The target was the SecDF P1 head subdomain domain-containing protein from Tsukamurella.

Target sequence: MGRRSVRVLGVAAMIAAATATTAYQGVAHGEPVTAPQVPQVRLVTSAVPTTPEQCQKGGPAATEPARICDTAGRFLYAVAPSVTRTPVKRASAFLPQNQNRWAVTLELADPDAKAVADLTARNVGKRIAIVIGGRVVSAPTVADRITGGRLLVTGDFDEKSAKDLAHRLQPS

Starting nanobody (VHH), numbered sequentially along the chain: QLQLVESGGGLVQAGGSMRLSCAASRNIISYLMGWHRQAPGKQRELVAKILGSYIKYADSVKGRFTISRDNTKNTVYLQMNSLKVEDTAVYYCAAEDTDEPIEYWGQGTQVTVSS

Modelled complex:
Amino acid sequence: MGRRSVRVLGVAAMIAAATATTAYQGVAHGEPVTAPQVPQVRLVTSAVPTTPEQCQKGGPAATEPARICDTAGRFLYAVAPSVTRTPVKRASAFLPQNQNRWAVTLELADPDAKAVADLTARNVGKRIAIVIGGRVVSAPTVADRITGGRLLVTGDFDEKSAKDLAHRLQPS
Amino acid sequence: QLQLVESGGGLVQAGGSMRLSCAASRNIISYLMGWHRQAPGKQRELVAKILGSYIKYADSVKGRFTISRDNTKNTVYLQMNSLKVEDTAVYYCAAEDTDEPIEYWGQGTQVTVSS
């Protein structure tokens, strides 16, 4: 019957990332180092239209519920605490075949990969926010459980913006 | 803009069946599609929604209603069986973009269940 779709591999199942720059500020306290940003992956509990002028400056704590604007300041997302806690193992920008928009692949550390798999398994049909640098860079609806610890971040990326994002997330 | 047009509503006797259709103006594969209803004097409520293999029903319609979609025709269906007078409502097709929280709504189609 049509109830079992195989879009698991497709597409949307992809999307997640996380943050938390506070821990890296502590680590780099004695010497300013370009520490990799930690992408946050957070369940969205609501979203409302907003304007850039109404978006507050500063990043909320990853361990508390928060309200976070997207990068364009078009939507304000109410989000649960992040389920991710560490920098990704790898972040890579690429141009998918037959596509005009660049994307970023995130390879999560094992504990974060498990946390994201658990989160997405419980929340199919709900929205997950990827928060980087105190802004929601992507907020896809979960189409299926995300396994394997690899997340695809999509959006209005060109080559430069995708590579810049991957660089900010790359461990070094 | 995504446009949604419902059809198939009307008058039906209790215990009967009816199928609603929702035609979309473009490809719907990347949308969370759903049916909502609003009975007189009540708030609009979710009836069913579908995204890929994910399907959810309101408790009040489980086992009686079936949502399905045909992506090649850009159409979502609601098969309603064992209809009750309490199912009387305006039924709305809705779509939510899976990338951004933007909703689109149809104009609604009246379903009236008589005893």

All structures and binding effects described here were computed, and none was measured.

## Trial 1: I29 and D97

Modeling suggested that, with I29->F in CDR1 and D97->E in CDR3, the binder lost much of its affinity. In the starting design, which served as the first template, I29 had no consistent contact, while D97 made a backbone hydrogen bond to target R127. The variant could not be placed reliably on the target, so neither substitution could be singled out. Both were dropped.

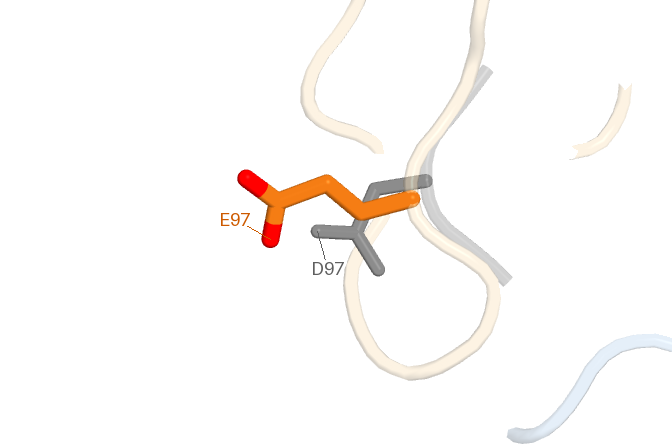
D97->E, with the old side chain gray and the new one orange; target residues, blue in close-ups, are too distant to appear here. Throughout, dashed lines are the polar contacts of just the one model drawn; the text counts only contacts that most of the models share.

## Trial 2: S30, G52, S53 and D99

The variant carrying S30->D, G52->K, S53->R and D99->W was predicted to bind more strongly than the template, and replaced it. Binder D99 had only grazed target R127 and A139, whereas W99 rested against target T154 in a shifted pose. In CDR2, K52 reached target A143, while binder D30 and R53 found no regular partner. The larger side chains at 52 and 99 plausibly buried more surface, but the gain belonged to the four substitutions together.

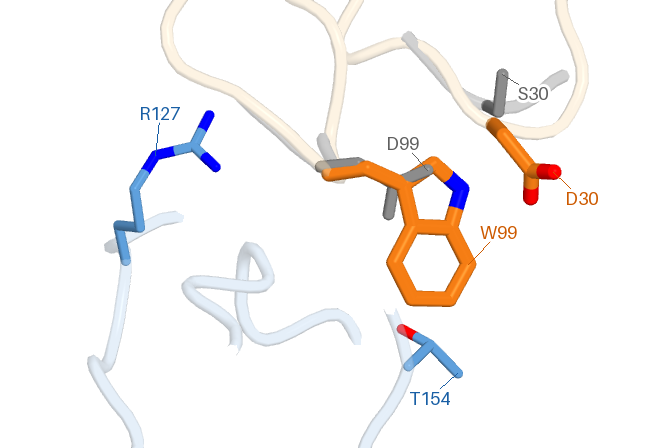
D99->W and S30->D, with target R127 and T154.

## Trial 3: W99 and P101

Together, W99->M and P101->Q were expected to weaken binding severely, and the template stood. Binder W99 had touched target T154, and P101 had nestled among target A47, F75, Y77 and R127. No dependable pose remained. A polar glutamine probably suited that largely nonpolar patch poorly, although losing the tryptophan may also have mattered.

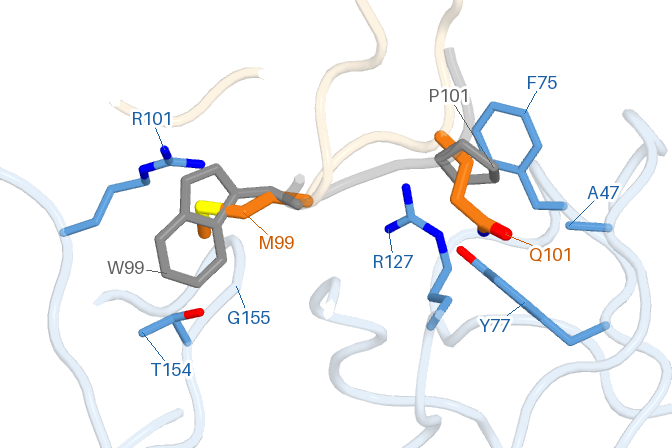
P101->Q and W99->M laid onto the template's pose, with target A47, F75, Y77, R101, R127, T154 and G155.

## Trial 4: P101

Following P101->M alone, computed affinity fell far below the template's, and the substitution was discarded. Where proline had met target A47, F75, Y77 and R127, methionine gave no credible complex. Hydrophobicity was apparently not enough. Proline offers a compact ring to aromatic neighbours and also restrains the backbone, and a flexible methionine does neither.

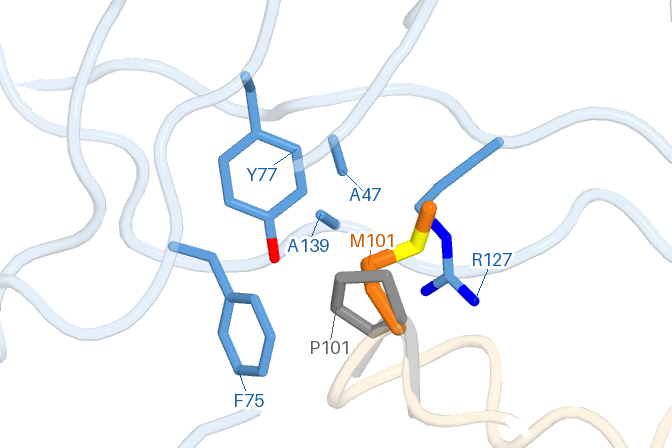
P101->M laid onto the template's pose, with target A47, F75, Y77, R127 and A139.

## Trial 5: R26 and D97

With R26->F and D97->E on the binder, predicted binding went up, and this became the template. Position 26 in CDR1 had no lasting contact before or after, and E97 kept the backbone hydrogen bond to target R127. The differences lay elsewhere: as the pose shifted, binder I29 met target Q99, binder Y54 met target A143, and binder E96 formed a salt bridge with target R7. Meanwhile, binder W99 and P101 left target T154 and A47, respectively.

The benefit therefore seemed indirect. That D97->E was tolerated here cast suspicion on I29->F in trial 1, though the backgrounds differed.

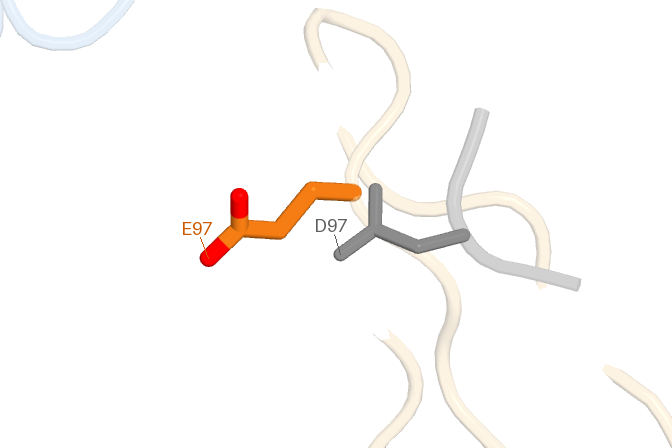
D97->E, with no target residue near enough to draw.

## Trial 6: W99

As for W99->D, the modelled binder held the target far more loosely, so tryptophan stayed. W99 had lain against target R101 and G155, with a main-chain hydrogen bond to target A139. Aspartate merely brushed target R127, A139 and T154. The binder moved, picking up contacts with target F75 and A47 but surrendering those gained in trial 5. A small, charged side chain presumably could not replace the broad face of the indole.

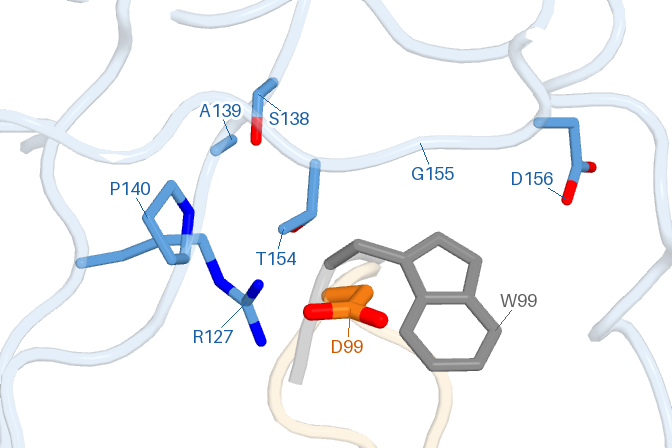
W99->D, with target R127, S138, A139, P140, T154, G155 and D156.

## Trial 7: T98

Modeling suggested that, upon T98->S in CDR3, the binder gained affinity, and serine was carried forward. Both residues made a backbone hydrogen bond to target R127 and paired backbone to backbone with target T141. The only contact change was that binder W105 left target R3, which did not explain the gain. Removing threonine's methyl group may have let the loop lie more comfortably along the target.

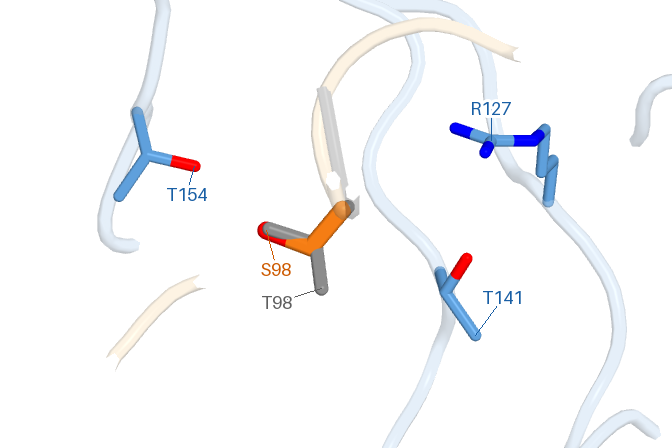
T98->S, with target R127, T141 and T154.

## Trial 8: P101

P101->I was expected to weaken binding drastically, and was not kept. The binder's proline had sat against target F75, Y77 and R127, but with isoleucine no pose could be trusted. As with methionine, a nonpolar replacement fell short, strengthening the inference that this site depended on proline's shape or rigidity.

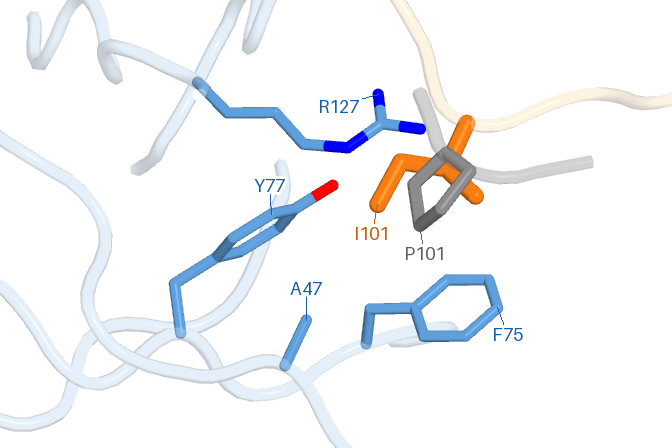
P101->I, with target A47, F75, Y77 and R127.

## Trial 9: S98

After S98->V, predicted affinity dropped steeply, and the template kept its serine. Valine preserved the backbone hydrogen bonds to target R127 and T141 and added a contact with target P140, so an extra contact was no guarantee of improvement. Valine is about the size of threonine but has no hydroxyl, and its branched, nonpolar bulk may have been awkward so near the target's backbone.

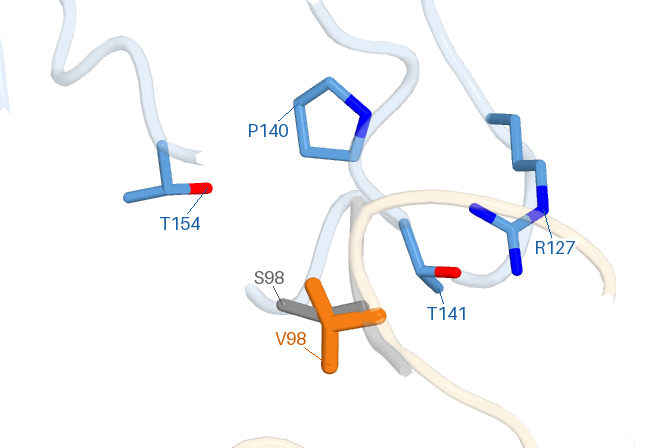
S98->V, with target R127, P140, T141 and T154.

## Trial 10: E97 and S98

The E97->K and S98->E variant was predicted to bind more weakly than the template, and was set aside. The backbone bonds to target R127 and T141 survived, K97 formed a salt bridge with target D156, and E98 touched target P140. In the shifted pose, however, target D156 also lay against binder W99 and near the like-charged binder E100, and binder N27 lost its hydrogen bond to the backbone of target N98. Crowding at binder position 98 or charge repulsion could have outweighed the new bridge.

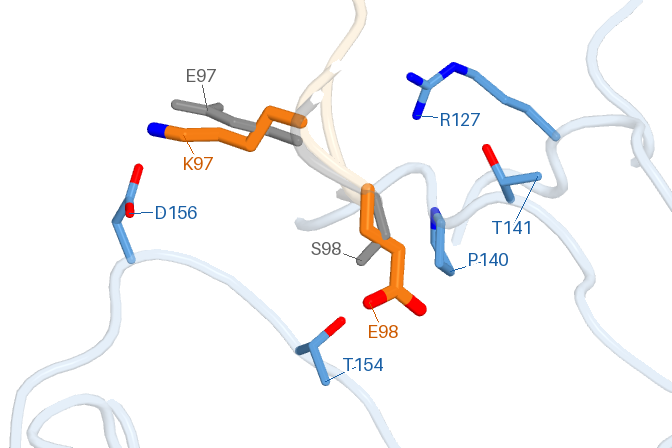
S98->E and E97->K, with target R127, P140, T141, T154 and D156.

## Trial 11: I29 and E97

With I29->L and E97->K on the binder, computed binding was essentially flat, and the template was unchanged. Leucine, like isoleucine, only skimmed target Q99. K97 kept the backbone bond to target R127 and again bridged to target D156, but the pose again brought binder E100 near that aspartate, perhaps cancelling the benefit. The comparison pointed to S98->E as the likelier liability in trial 10.

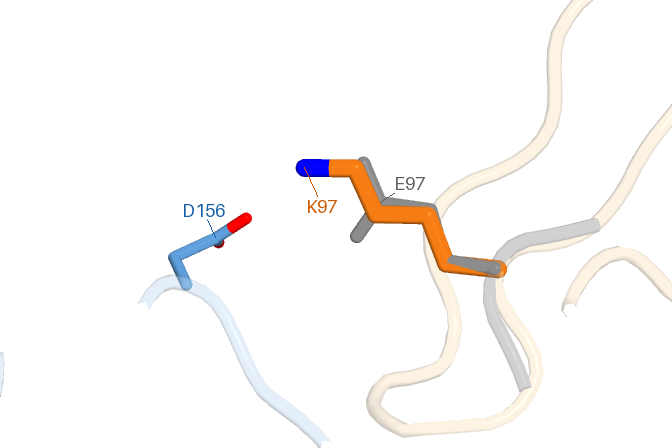
E97->K, with target D156.

## Trial 12: Y31 and I102

In the case of Y31->S and I102->W, the modelled binder bound far more loosely, and neither was retained. Binder position 31 traded a glancing contact with target R101 for one with target R7. Binder I102 had leaned on target F75, whereas tryptophan found no stable partner.

CDR3 also slipped: S98 bonded to target S138 and A139 instead of T141, and E97 lost its bond to target R127. In CDR1, N27 let go of target N98. An oversized residue at 102 may have displaced the loop, though it was not tested alone.

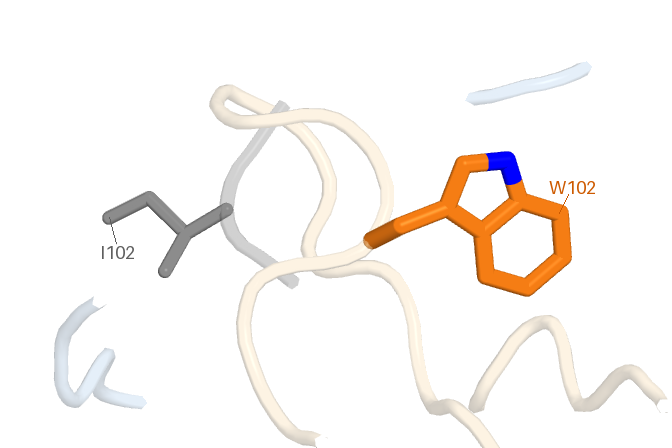
I102->W, with the old binder laid onto the new pose and no target residue near enough to draw.

## Trial 13: E100

Modeling suggested that E100->L cost the binder a great deal of affinity, so glutamate remained. This CDR3 residue had formed a salt bridge with target R74 while sitting near the like charge of target D70. Leucine kept only the backbone hydrogen bond to target R127, and the pose moved. Either the missing bridge or a greasy side chain among charged neighbours could have been responsible.

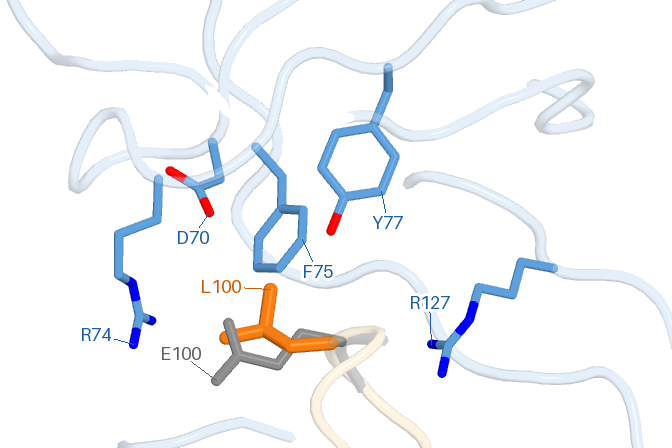
E100->L, with target D70, R74, F75, Y77 and R127.

## Trial 14: S98 and W99

The S98->A and W99->N variant was predicted to bind much more weakly than the template, and was rejected. A98 held the backbone bond to target R127 but lost the one to T141. N99 kept the main-chain bond to target A139 and exchanged tryptophan's contacts with target R101 and G155 for hydrogen bonds to target S138 and T154, also resting against the latter. As the pose shifted, binder N27 lost target N98. The new polar bonds apparently could not make up for the combined losses.

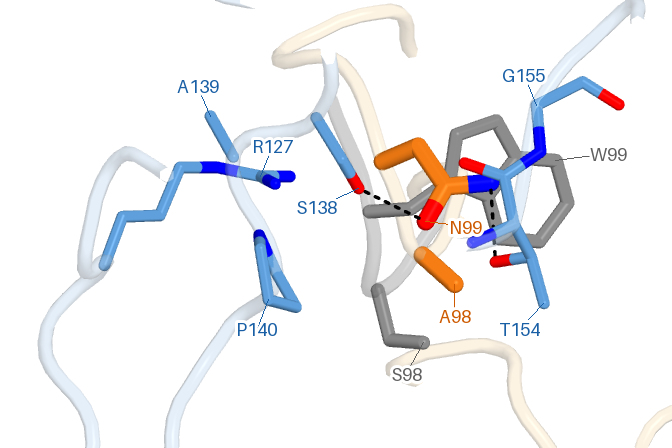
W99->N and S98->A, the old binder laid onto the new pose, with target R127, S138, A139, P140, T154 and G155.

## Trial 15: E100 and I102

E100->S with I102->V was expected to leave binding about as it was, and the template was retained. V102 still touched target F75 and S100 kept the backbone bond to target R127, although binder P101 lost its contact with that arginine. Serine removed both the salt bridge to target R74 and the repulsion from target D70. Unless valine compensated, the bridge was dispensable, and leucine's trouble in trial 13 more likely came from its nonpolar bulk.

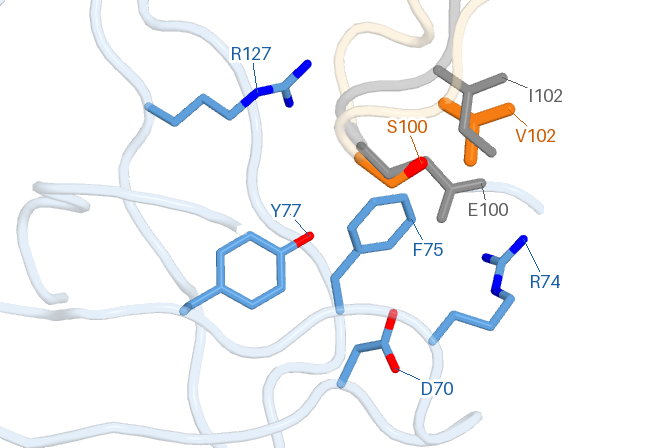
E100->S and I102->V, with target D70, R74, F75, Y77 and R127.

## Trial 16: S98

Following S98->N, computed affinity decreased relative to the template, and serine stayed. Asparagine maintained the backbone bond to target R127, but met target P140 and lost the main-chain pairing with target T141. Valine, glutamate and asparagine had each touched P140 in a poorer variant, suggesting that this contact reflected crowding.

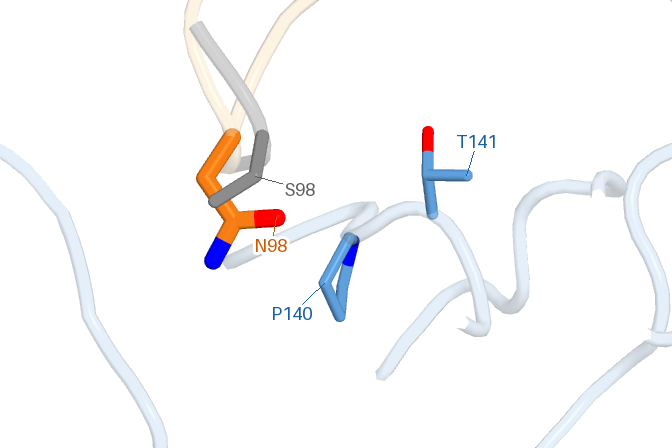
S98->N, the old binder laid onto the new pose, with target P140 and T141.

## Trial 17: N27, Y54, W99 and E100

With N27->H, Y54->Q, W99->Y and E100->D on the binder, predicted binding went sharply down, and none was adopted. In the template, N27 had bonded to target N98, Y54 had covered target V124, G125 and A143, W99 had engaged target R101, A139 and G155, and E100 had held target R74 and R127. The variant had no convincing placement, so the loss could not be assigned to any one substitution.

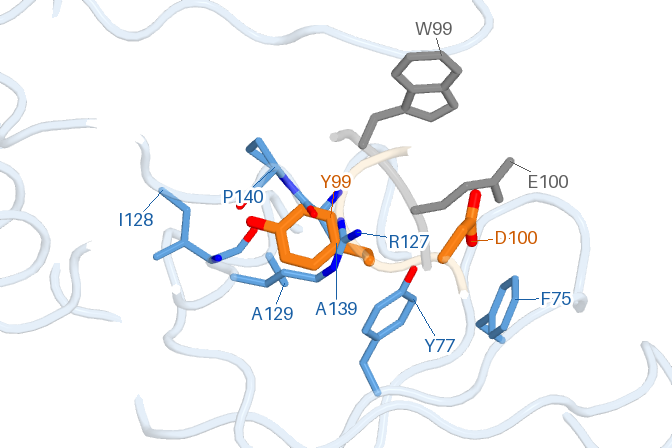
W99->Y and E100->D laid onto the template's pose, with target F75, Y77, R127, I128, A129, A139 and P140.

## The resulting design and the target's preferences

The best design was the template from trial 7, predicted to bind far better than the start. It carried R26->F, S30->D, G52->K, S53->R, D97->E, T98->S and D99->W.

Final sequence: QLQLVESGGGLVQAGGSMRLSCAASFNIIDYLMGWHRQAPGKQRELVAKILKRYIKYADSVKGRFTISRDNTKNTVYLQMNSLKVEDTAVYYCAAEESWEPIEYWGQGTQVTVSS

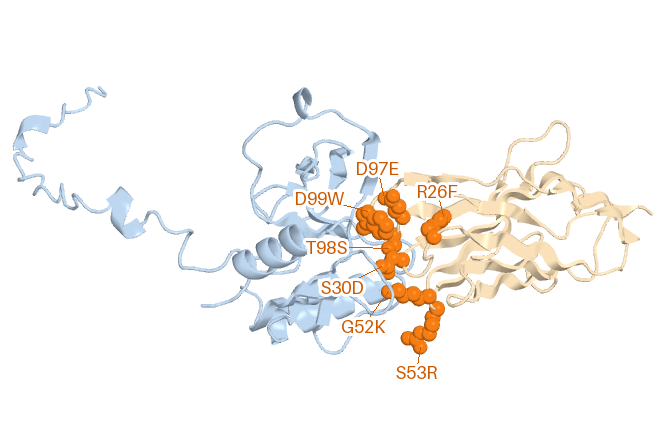
The whole final complex, with the target pale blue, the binder pale orange and side chains that differ from the start as orange spheres.

The predictions favored an interface carried by CDR3 and organized around target R127, which took a salt bridge from binder E96 and backbone hydrogen bonds from binder positions 97, 98 and 100. Within that loop, they preferred a small serine at 98 alongside target T141, a broad tryptophan at 99 against target R101 and G155, and proline at 101 against target F75 and Y77. Binder position 97 appeared to accept either charge, 100 a polar glutamate or serine, and 102 a modest aliphatic side chain on target F75.

Support came from CDR2, where L51, K52 and Y54 gathered around target A143, Y54 also covered target V124 and G125, and R53 paired with target D144. In CDR1, N27 bonded to the backbone of target N98. None of these binder positions was varied alone, so their requirements remained less certain.

The predictions argued against replacing binder P101, putting anything larger than serine at 98, shrinking 99 to a small polar residue, or placing leucine at 100. More tentatively, since those substitutions came paired with others, they also disfavored large aromatics at 29 and 102.